Client: My target is the polyhydroxyalkanoic acid system protein (PHA_gran_rgn) from Rosistilla: MPKVNSQVTNTLGKEKAKEKLDYMAERMERDYGDKVKNMQRVWEEDTLTISFEAMGFKIKSLLSVSEDVVDVESQLPLAAMPFKGMVQTRMVDTLQKMLS

The starting antibody Fv is: VH: QVQLVQSGAEVKKPGSSVKVSCKASGGTISDLLISWVRQAPGQGLEWMGWIDHKYGKINYAQKFQGRVIITADESSNTAYMELNSLKSEDTAVYYCAKIRKVTYYNPRPRDILYISIWGQGTMVTVSS VL: DIVLTQTPLSLPVSLGDQASISCRSSQSLLQSNNKDNLHWYLQKPGQSPKLLIYKVSDRASGVPDRFSGSGSGTDFTLKISRVEAEDLGVYFCSQTSPSGRITFGAGTKLELK

A model of the two together, with the target as the first chain:
């Protein structure tokens, strides 16, 4: 499974960042939940996993929250790899605005 | 990567108290959900309670309510379990343990909690 | 509190045997919105317990695939396809209630005949 790794600076501290990420995930689920299959939001300690199925492909992102950074691991199907750079840039920009 | 190291064995008289320590390394105690479990000689496991220090949340087993005090100290990175009014049947190995929590939000929030790491255990002997 | 009943309490085996251990809960985990909150621990002689299986069927890191867990509702099973000497010890099932309260089965001692 191809993986795309990013790291975003966190100026809010761990707990506030977790709150904001959870709110983002809830909004994604509300806005896109019936447009994809099996959309799921899972917290394991300080790691948020967002996963869903689209067009037969499984997509999964793990966001690990620390006091100073958020580490993002996105697992993309081979068919989506041509879009890797654009997805990574948009995700990093969005998270950076949210966590600053 | 988290490790839990407990204080040494203790011999106590009935009616006294014991306080067992559990020092964490590889993680910060306030970020850990720490449980205490005991095992009398030749017997099974008995859950005593857990502490989630960051959120000020403590859960005690009904059997130990009023007799056990579970605490954590951030400056020493150590959790404690104090058991009061000791009796001979309190003779046991006392374990601290890290609980891993997984929360699923589909369809509604539900928590999965299980012990992922156990300390080495502390023998407490209560005898006259 | 939810009571977990393990059977058998003692399971004598020869090396290479298949072994099966049952854990039955006093309440359905489905009924309490507590799906998959059933776990298994192994305590080898002279050691602390260690996580073996979590969430009914997920093997902990380093646990060989001869161990498998299954079940739902009230009835859960741990199986060992071929018992090895390192598998001897006491097996405990455990559940965590929606309120975060933990209970253990009484244990099953896997021992040589």
């Amino acid at each position: 499974m191809p993986k795309v790794n990013s790291q975003v600076t966190n100026t809010l501290g761990k707990e506030k960042a977790k709150e904001k990420l959870d709110y983002m995930a809830e909004r994604m689920e509300r806005d896109y939940g019936d447009k994809v299959k099996n959309m799921q939001r899972v917290w394991e300690e300080d790691t948020l996993t967002i996963s869903f199925e689209a067009m037969g492909f499984k997509i999964k992102s793990l966001l690990s929250v620390s006091e100073d950074v958020v580490d993002v691991e996105s697992q993309l199907p081979l068919a989506a790899m041509p879009f890797k750079g654009m997805v990574q840039t948009r995700m990093v920009d969005t998270l950076q605005k949210m966590l600053s | 990567q988290v490790q839990l190291v407990q204080s040494g064995a203790e011999v106590k008289k009935p009616g006294s108290s014991v306080k067992v320590s559990c020092k964490a390394s590889g993680g910060t105690i306030s970020d850990l959900l720490i449980s205490w479990v005991r095992q009398a000689p030749g017997q099974g496991l008995e859950w005593m309670g857990w502490i989630d220090h960051k959120y000020g949340k403590i859960n005690y087993a009904q059997k130990f309510q009023g007799r056990v005090i579970i605490t954590a100290d951030e400056s020493s990175n150590t959790a404690y379990m104090e058991l009061n009014s000791l009796k001979s049947e309190d003779t046991a190995v006392y374990y601290c343990a890290k609980i891993r929590k997984v929360t699923y939000y589909n369809p509604r929030p539900r928590d999965i909690l299980y012990i992922s790491i156990w300390g080495q255990g502390t023998m407490v002997t209560v005898s006259s | 509190d939810i009571v977990l009943t393990q059977t058998p309490l003692s399971l004598p085996v020869s090396l290479g045997d298949q072994a099966s251990i049952s854990c039955r809960s006093s309440q359905s985990l489905l009924q309490s919105n507590n799906k998959d909150n059933l776990h298994w621990y192994l305590q080898k002689p002279g050691q602390s317990p260690k996580l073996l299986i979590y969430k009914v069927s997920d093997r902990a890191s380093g646990v060989p695939d001869r161990f498998s867990g299954s079940g739902s509702g009230t009835d859960f099973t741990l199986k060992i396809s071929r018992v090895e000497a390192e598998d001897l010890g006491v097996y405990f099932c455990s559940q965590t209630s929606p309120s975060g309260r933990i209970t253990f089965g009484a244990g099953t001692k896997l021992e040589l005949k």

How does it sit?

Consultant: Every structure and outcome here is computed, with no measured affinity behind it. HC and LC are the antibody's heavy and light chains, each numbered sequentially.

HC CDR-H3 lies along a target strand. HC Thr103 and Tyr105 pair their backbones with target Trp43 and Arg41, and HC Asn106 hydrogen-bonds to the backbone of target Met39. HC Val102 rests against target Glu44, and HC Tyr104 against target Val42. Salt bridges join HC Asp31, Lys54, Lys98 and Arg100 to target Lys14, Glu15, Glu45 and Glu44, respectively. Each trial is compared with the parent, the best design so far.

Client: Does HC P109R leave the antibody binding better or worse than the parent?

Consultant: Better, by prediction, so it carries forward. Neither proline nor arginine at this CDR-H3 position holds a target contact, but HC Asn106 gains a hydrogen bond to the backbone of target Arg41. Removing proline's constraint may let the loop settle differently.

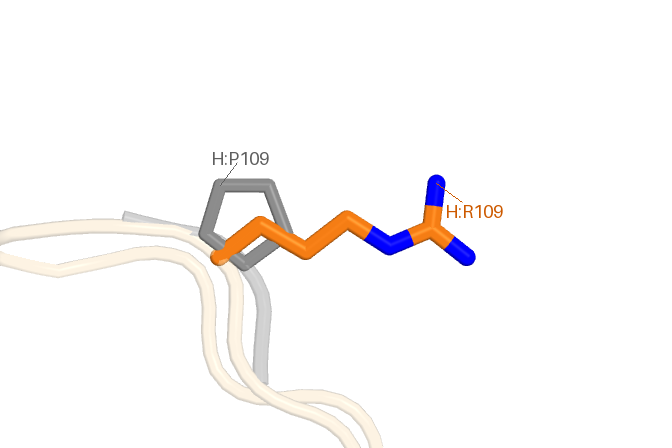
HC P109R has no target residue near enough to draw; close-ups show old side chains in gray, new ones in orange and target residues in blue. Dashes in these pictures mark polar contacts in a single prediction; the text goes by what most predictions agree on, which may be fewer bonds.

Client: How does HC D31S with K54A and R100E rank?

Consultant: Far below the parent in predicted binding, with no reliable placement on the target. These substitutions, one in each HC CDR, remove the side chains bridging to target Lys14, Glu15 and Glu44. HC Glu100 could also repel target Glu44, though their individual costs cannot be separated.

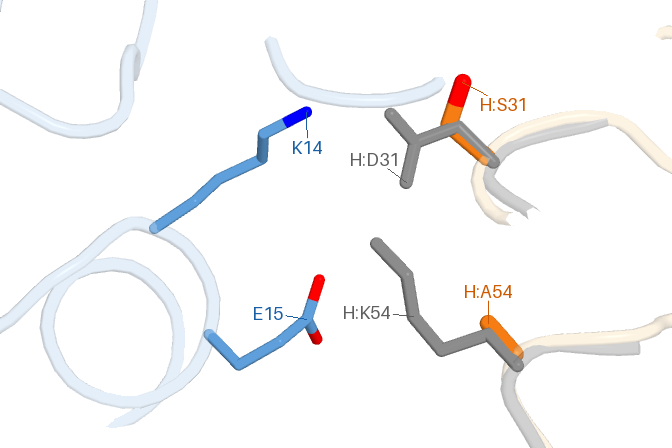
HC K54A and D31S, overlaid on the parent's pose, with target Lys14 and Glu15.

Client: Is HC T103I affinity-enhancing, affinity-reducing or neutral?

Consultant: Affinity-enhancing in the model, and it joins the parent. The backbone hydrogen bond to target Trp43 persists, while HC Lys54 loses its packing against target Glu15. The contacts don't explain the gain. Isoleucine keeps threonine's strand-friendly branching and is more hydrophobic, which may suit this spot.

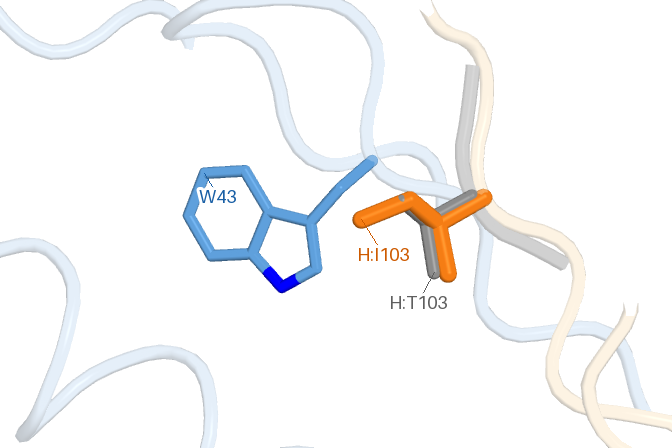
HC T103I beside target Trp43.

Client: What happens to binding with HC S116D?

Consultant: It likely drops sharply, and no dependable complex emerges. HC Ser116, at the base of CDR-H3, has no stable target contact to lose. A charge there might disturb the loop's support, but that is conjecture.

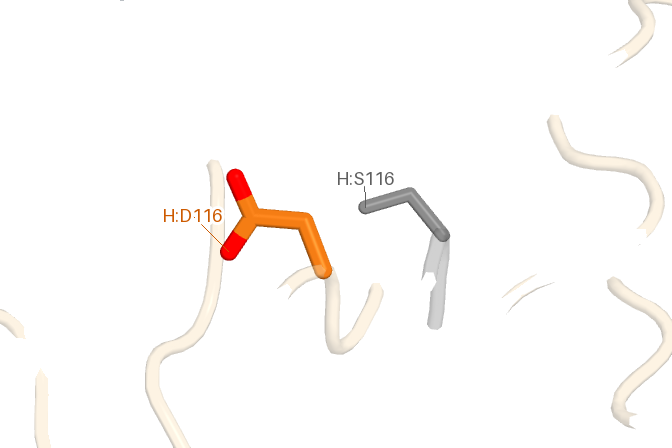
HC S116D, with no target residue close enough to show.

Client: Suppose we introduce HC N106S. What follows?

Consultant: Predicted binding decreases greatly. The asparagine packs against target Gln40 and hydrogen-bonds to the backbone of target Arg41, whereas serine only grazes target Glu29. HC Lys101 gains a backbone bond with target Glu45, but in this parent the shorter side chain seems to loosen the loop's hold around position 106.

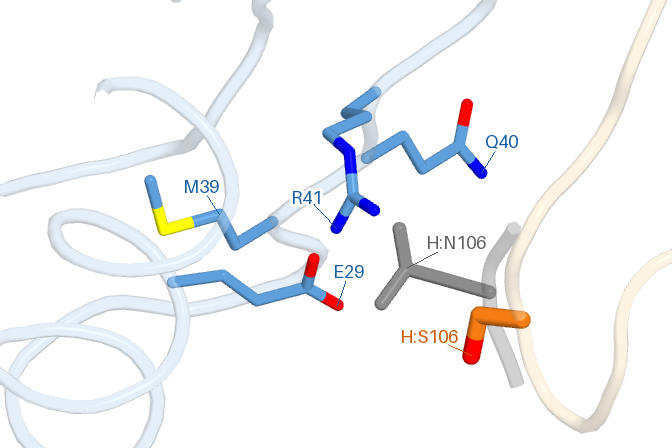
HC N106S with target Glu29, Met39, Gln40 and Arg41.

Client: With HC V102I and Y105R plus LC T96N, does the antibody hold the target more or less tightly than the parent does?

Consultant: Much less tightly, the prediction says, and the pose becomes uncertain. Both HC substitutions alter residues along the target strand: Val102 against target Glu44, and Tyr105 against target Arg41 and Trp43. LC Thr96, in CDR-L3, has no lasting target contact. This trial alone cannot assign the blame.

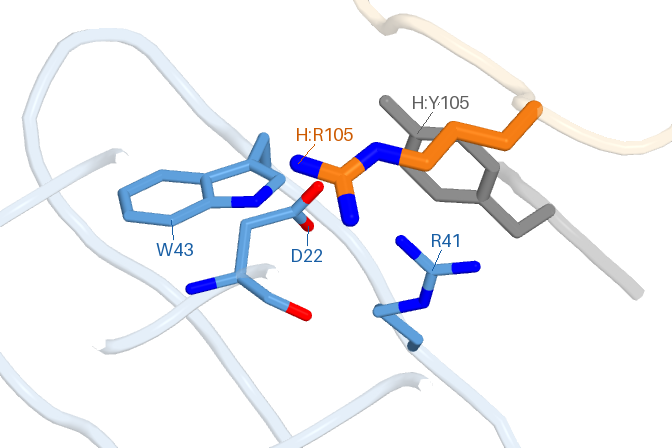
HC Y105R, overlaid on the parent's pose, with target Asp22, Arg41 and Trp43.

Client: Where does HC K54G with V102N and Y104N rank?

Consultant: Far below the parent, with no trustworthy pose predicted. Glycine cannot form the salt bridge to target Glu15, and polar asparagines replace the side chains packing on target Glu44 and Val42. Asparagine also favors strands less than valine or tyrosine does. Any of these could contribute.

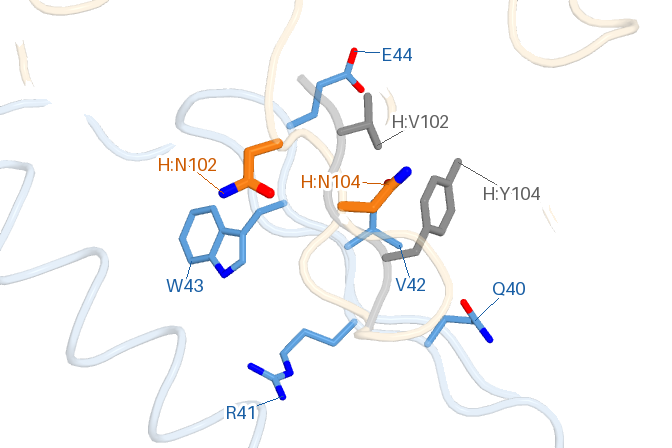
HC Y104N and V102N, overlaid on the parent's pose, with target Gln40 through Glu44.

Client: How would you categorise HC V102I alone?

Consultant: Strongly affinity-reducing, as modelled. One extra methylene leaves the binder without a convincing pose, suggesting that valine fits against target Glu44 with little room to spare. This substitution could by itself account for the earlier result with HC Y105R and LC T96N.

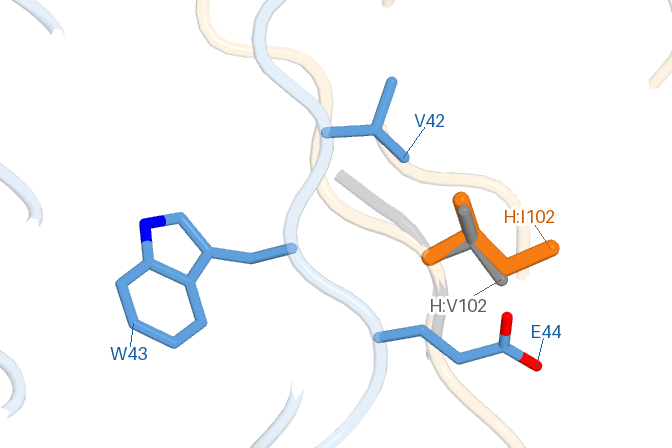
HC V102I, overlaid on the parent's pose, with target Val42, Trp43 and Glu44.

Client: What does LC S97D do to binding?

Consultant: It likely falls steeply, with no settled complex predicted. This CDR-L3 serine makes no consistent target contact, so the contacts offer no explanation. Aspartate might upset neighboring loops or be unwelcome near an acidic target surface.

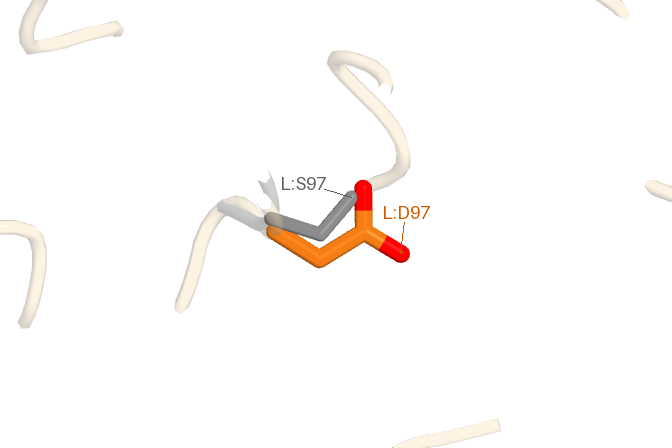
LC S97D, overlaid on the parent's pose, with no target residue near enough to draw.

Client: Say we introduce HC S30R, Y105R and N106S together. What happens?

Consultant: Predicted binding increases, and all three carry forward. HC Arg105 gives up tyrosine's packing on target Trp43, keeps the backbone bond and packing with target Arg41, and adds a salt bridge to Asp22 on a target helix. HC Ser106 lacks asparagine's packing on target Gln40, but now hydrogen-bonds to the Arg41 backbone. HC position 30, in CDR-H1, has no steady contact either way, and HC Arg100 loses its bridge to target Glu44.

Serine's cost at HC 106 therefore seems to depend on its company. The new salt bridge may steady the loop, though this trial isolates no substitution.

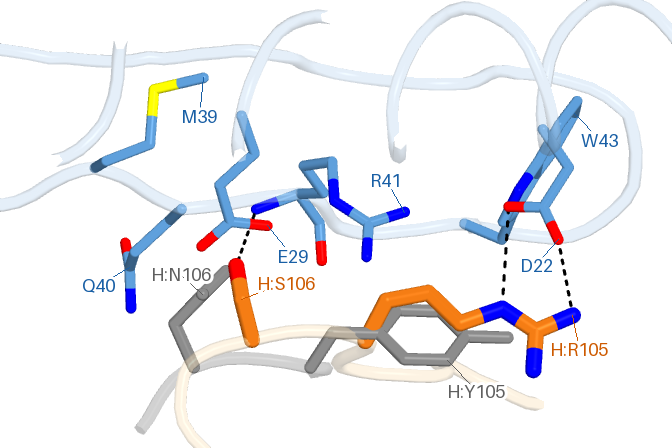
HC N106S and Y105R with target Asp22, Glu29, Met39, Gln40, Arg41 and Trp43.

Client: Does the variant with HC Y55F, I103S and S106I bind better or worse than the parent?

Consultant: It is predicted to bind much worse, without a credible pose. HC Tyr55, in CDR-H2, has no regular target contact. Serine at HC 103 may support the pairing with target Trp43 less well, and isoleucine at HC 106 brings bulk with no hydroxyl to offer the target Arg41 backbone. Their shares are unresolved.

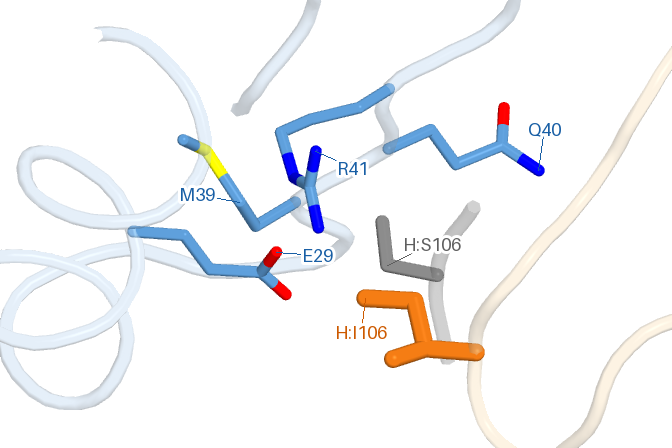
HC S106I, overlaid on the parent's pose, with target Glu29, Met39, Gln40 and Arg41.

Client: How should HC I103T with R105Y and R109Y rank?

Consultant: Far below the parent in the prediction, and its placement is unreliable. Tyrosine at HC 105 cannot form the salt bridge to target Asp22, and threonine undoes the earlier favorable substitution beside target Trp43. HC Arg109 has no firm contact, but replacing it removes another positive charge. The effects may add up.

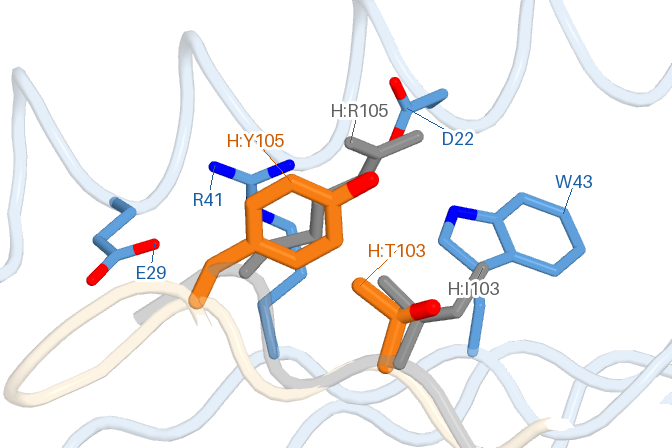
HC R105Y and I103T with target Asp22, Glu29, Arg41 and Trp43.

Client: Which category fits HC R100E with V102L and Y114K?

Consultant: Strongly affinity-reducing by computation, with no clear pose. HC Arg100 now packs and forms a salt bridge with target Glu45, so glutamate would turn attraction into repulsion. Leucine enlarges the apparently snug position against target Glu44, while HC Tyr114, in CDR-H3, holds no target contact. No single cause is established.

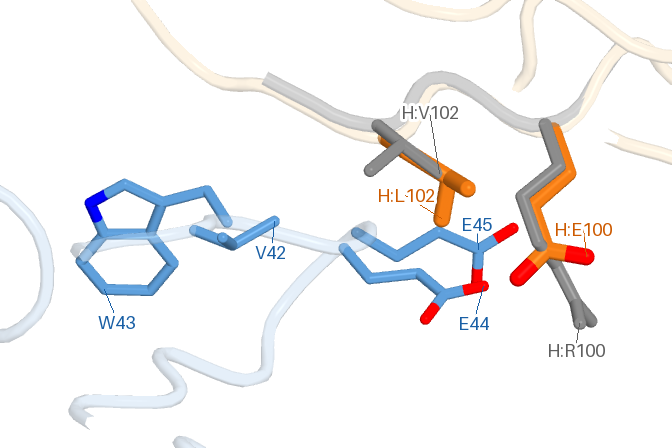
HC V102L and R100E, overlaid on the parent's pose, with target Val42 through Glu45.

Client: What happens to binding in the LC Q31D variant?

Consultant: It likely goes up, and this becomes the parent. Neither residue at this CDR-L1 position stays in contact with the target, so the effect looks indirect. HC Asp31 gains packing on target Glu15, and HC Lys54 is no longer close to the like-charged target Lys18. HC Ser106 trades a hydrogen bond to the target Arg41 backbone for packing on that residue. A small shift in seating may be responsible.

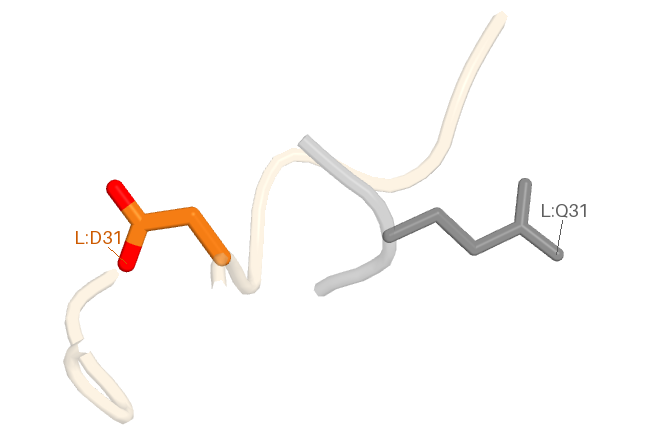
LC Q31D, with the old binder overlaid on the new pose and no target residue near enough to draw.

Client: And if we introduce HC R105Y on its own?

Consultant: Predicted binding decreases greatly. Tyrosine packs on target Arg41 and Trp43, but the salt bridge to Asp22 and the backbone bond to Arg41 disappear. HC Ser106 also loses its hydrogen bonds to target Glu29 and Arg41, and HC Asp31 its packing on target Glu15. Arginine is isolated here, and appears to anchor this stretch of the loop in this parent.

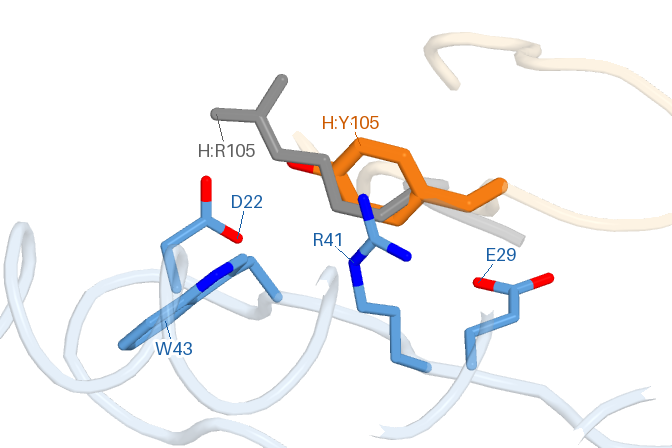
HC R105Y with target Asp22, Glu29, Arg41 and Trp43.

Client: Which design is best overall?

Consultant: The one carrying HC S30R, T103I, Y105R, N106S and P109R with LC Q31D. It is predicted to bind far better than the start, with a confidently modelled interface.

Its sequence is: VH: QVQLVQSGAEVKKPGSSVKVSCKASGGTIRDLLISWVRQAPGQGLEWMGWIDHKYGKINYAQKFQGRVIITADESSNTAYMELNSLKSEDTAVYYCAKIRKVIYRSPRRRDILYISIWGQGTMVTVSS VL: DIVLTQTPLSLPVSLGDQASISCRSSQSLLDSNNKDNLHWYLQKPGQSPKLLIYKVSDRASGVPDRFSGSGSGTDFTLKISRVEAEDLGVYFCSQTSPSGRITFGAGTKLELK

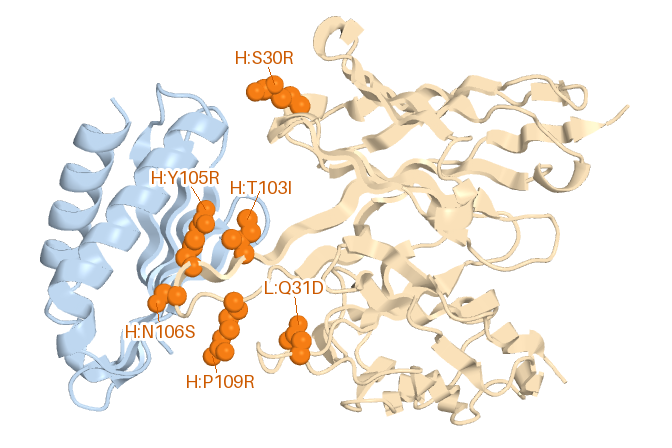
The final complex, with the target pale blue, the binder pale orange and side chains that differ from the start as orange spheres.

Client: So what does this target want from a binder?

Consultant: The predictions favor a CDR-H3 that pairs its backbone with target Arg41 and Trp43. Along it, they favor compact valine at HC 102, hydrophobic isoleucine at 103, and arginine at 105 reaching target Asp22. HC Tyr104 covers target Val42, though it is never varied alone. HC 106 seems to suit a small hydrogen-bonding side chain, with serine faring well only in designs that also carry HC Arg105 and Arg30.

Around that core, positive side chains meet the target's acids: HC Lys54 with Glu15, HC Lys98 and Arg100 with Glu45, and LC Lys55 with Glu44. Away from direct contact, the predictions favor HC Arg109 and LC Asp31.

They disfavor enlarging HC Val102, restoring tyrosine at HC 105 beside Ser106, combinations that strip or reverse the salt-bridging charges, and aspartate at HC 116 or LC 97.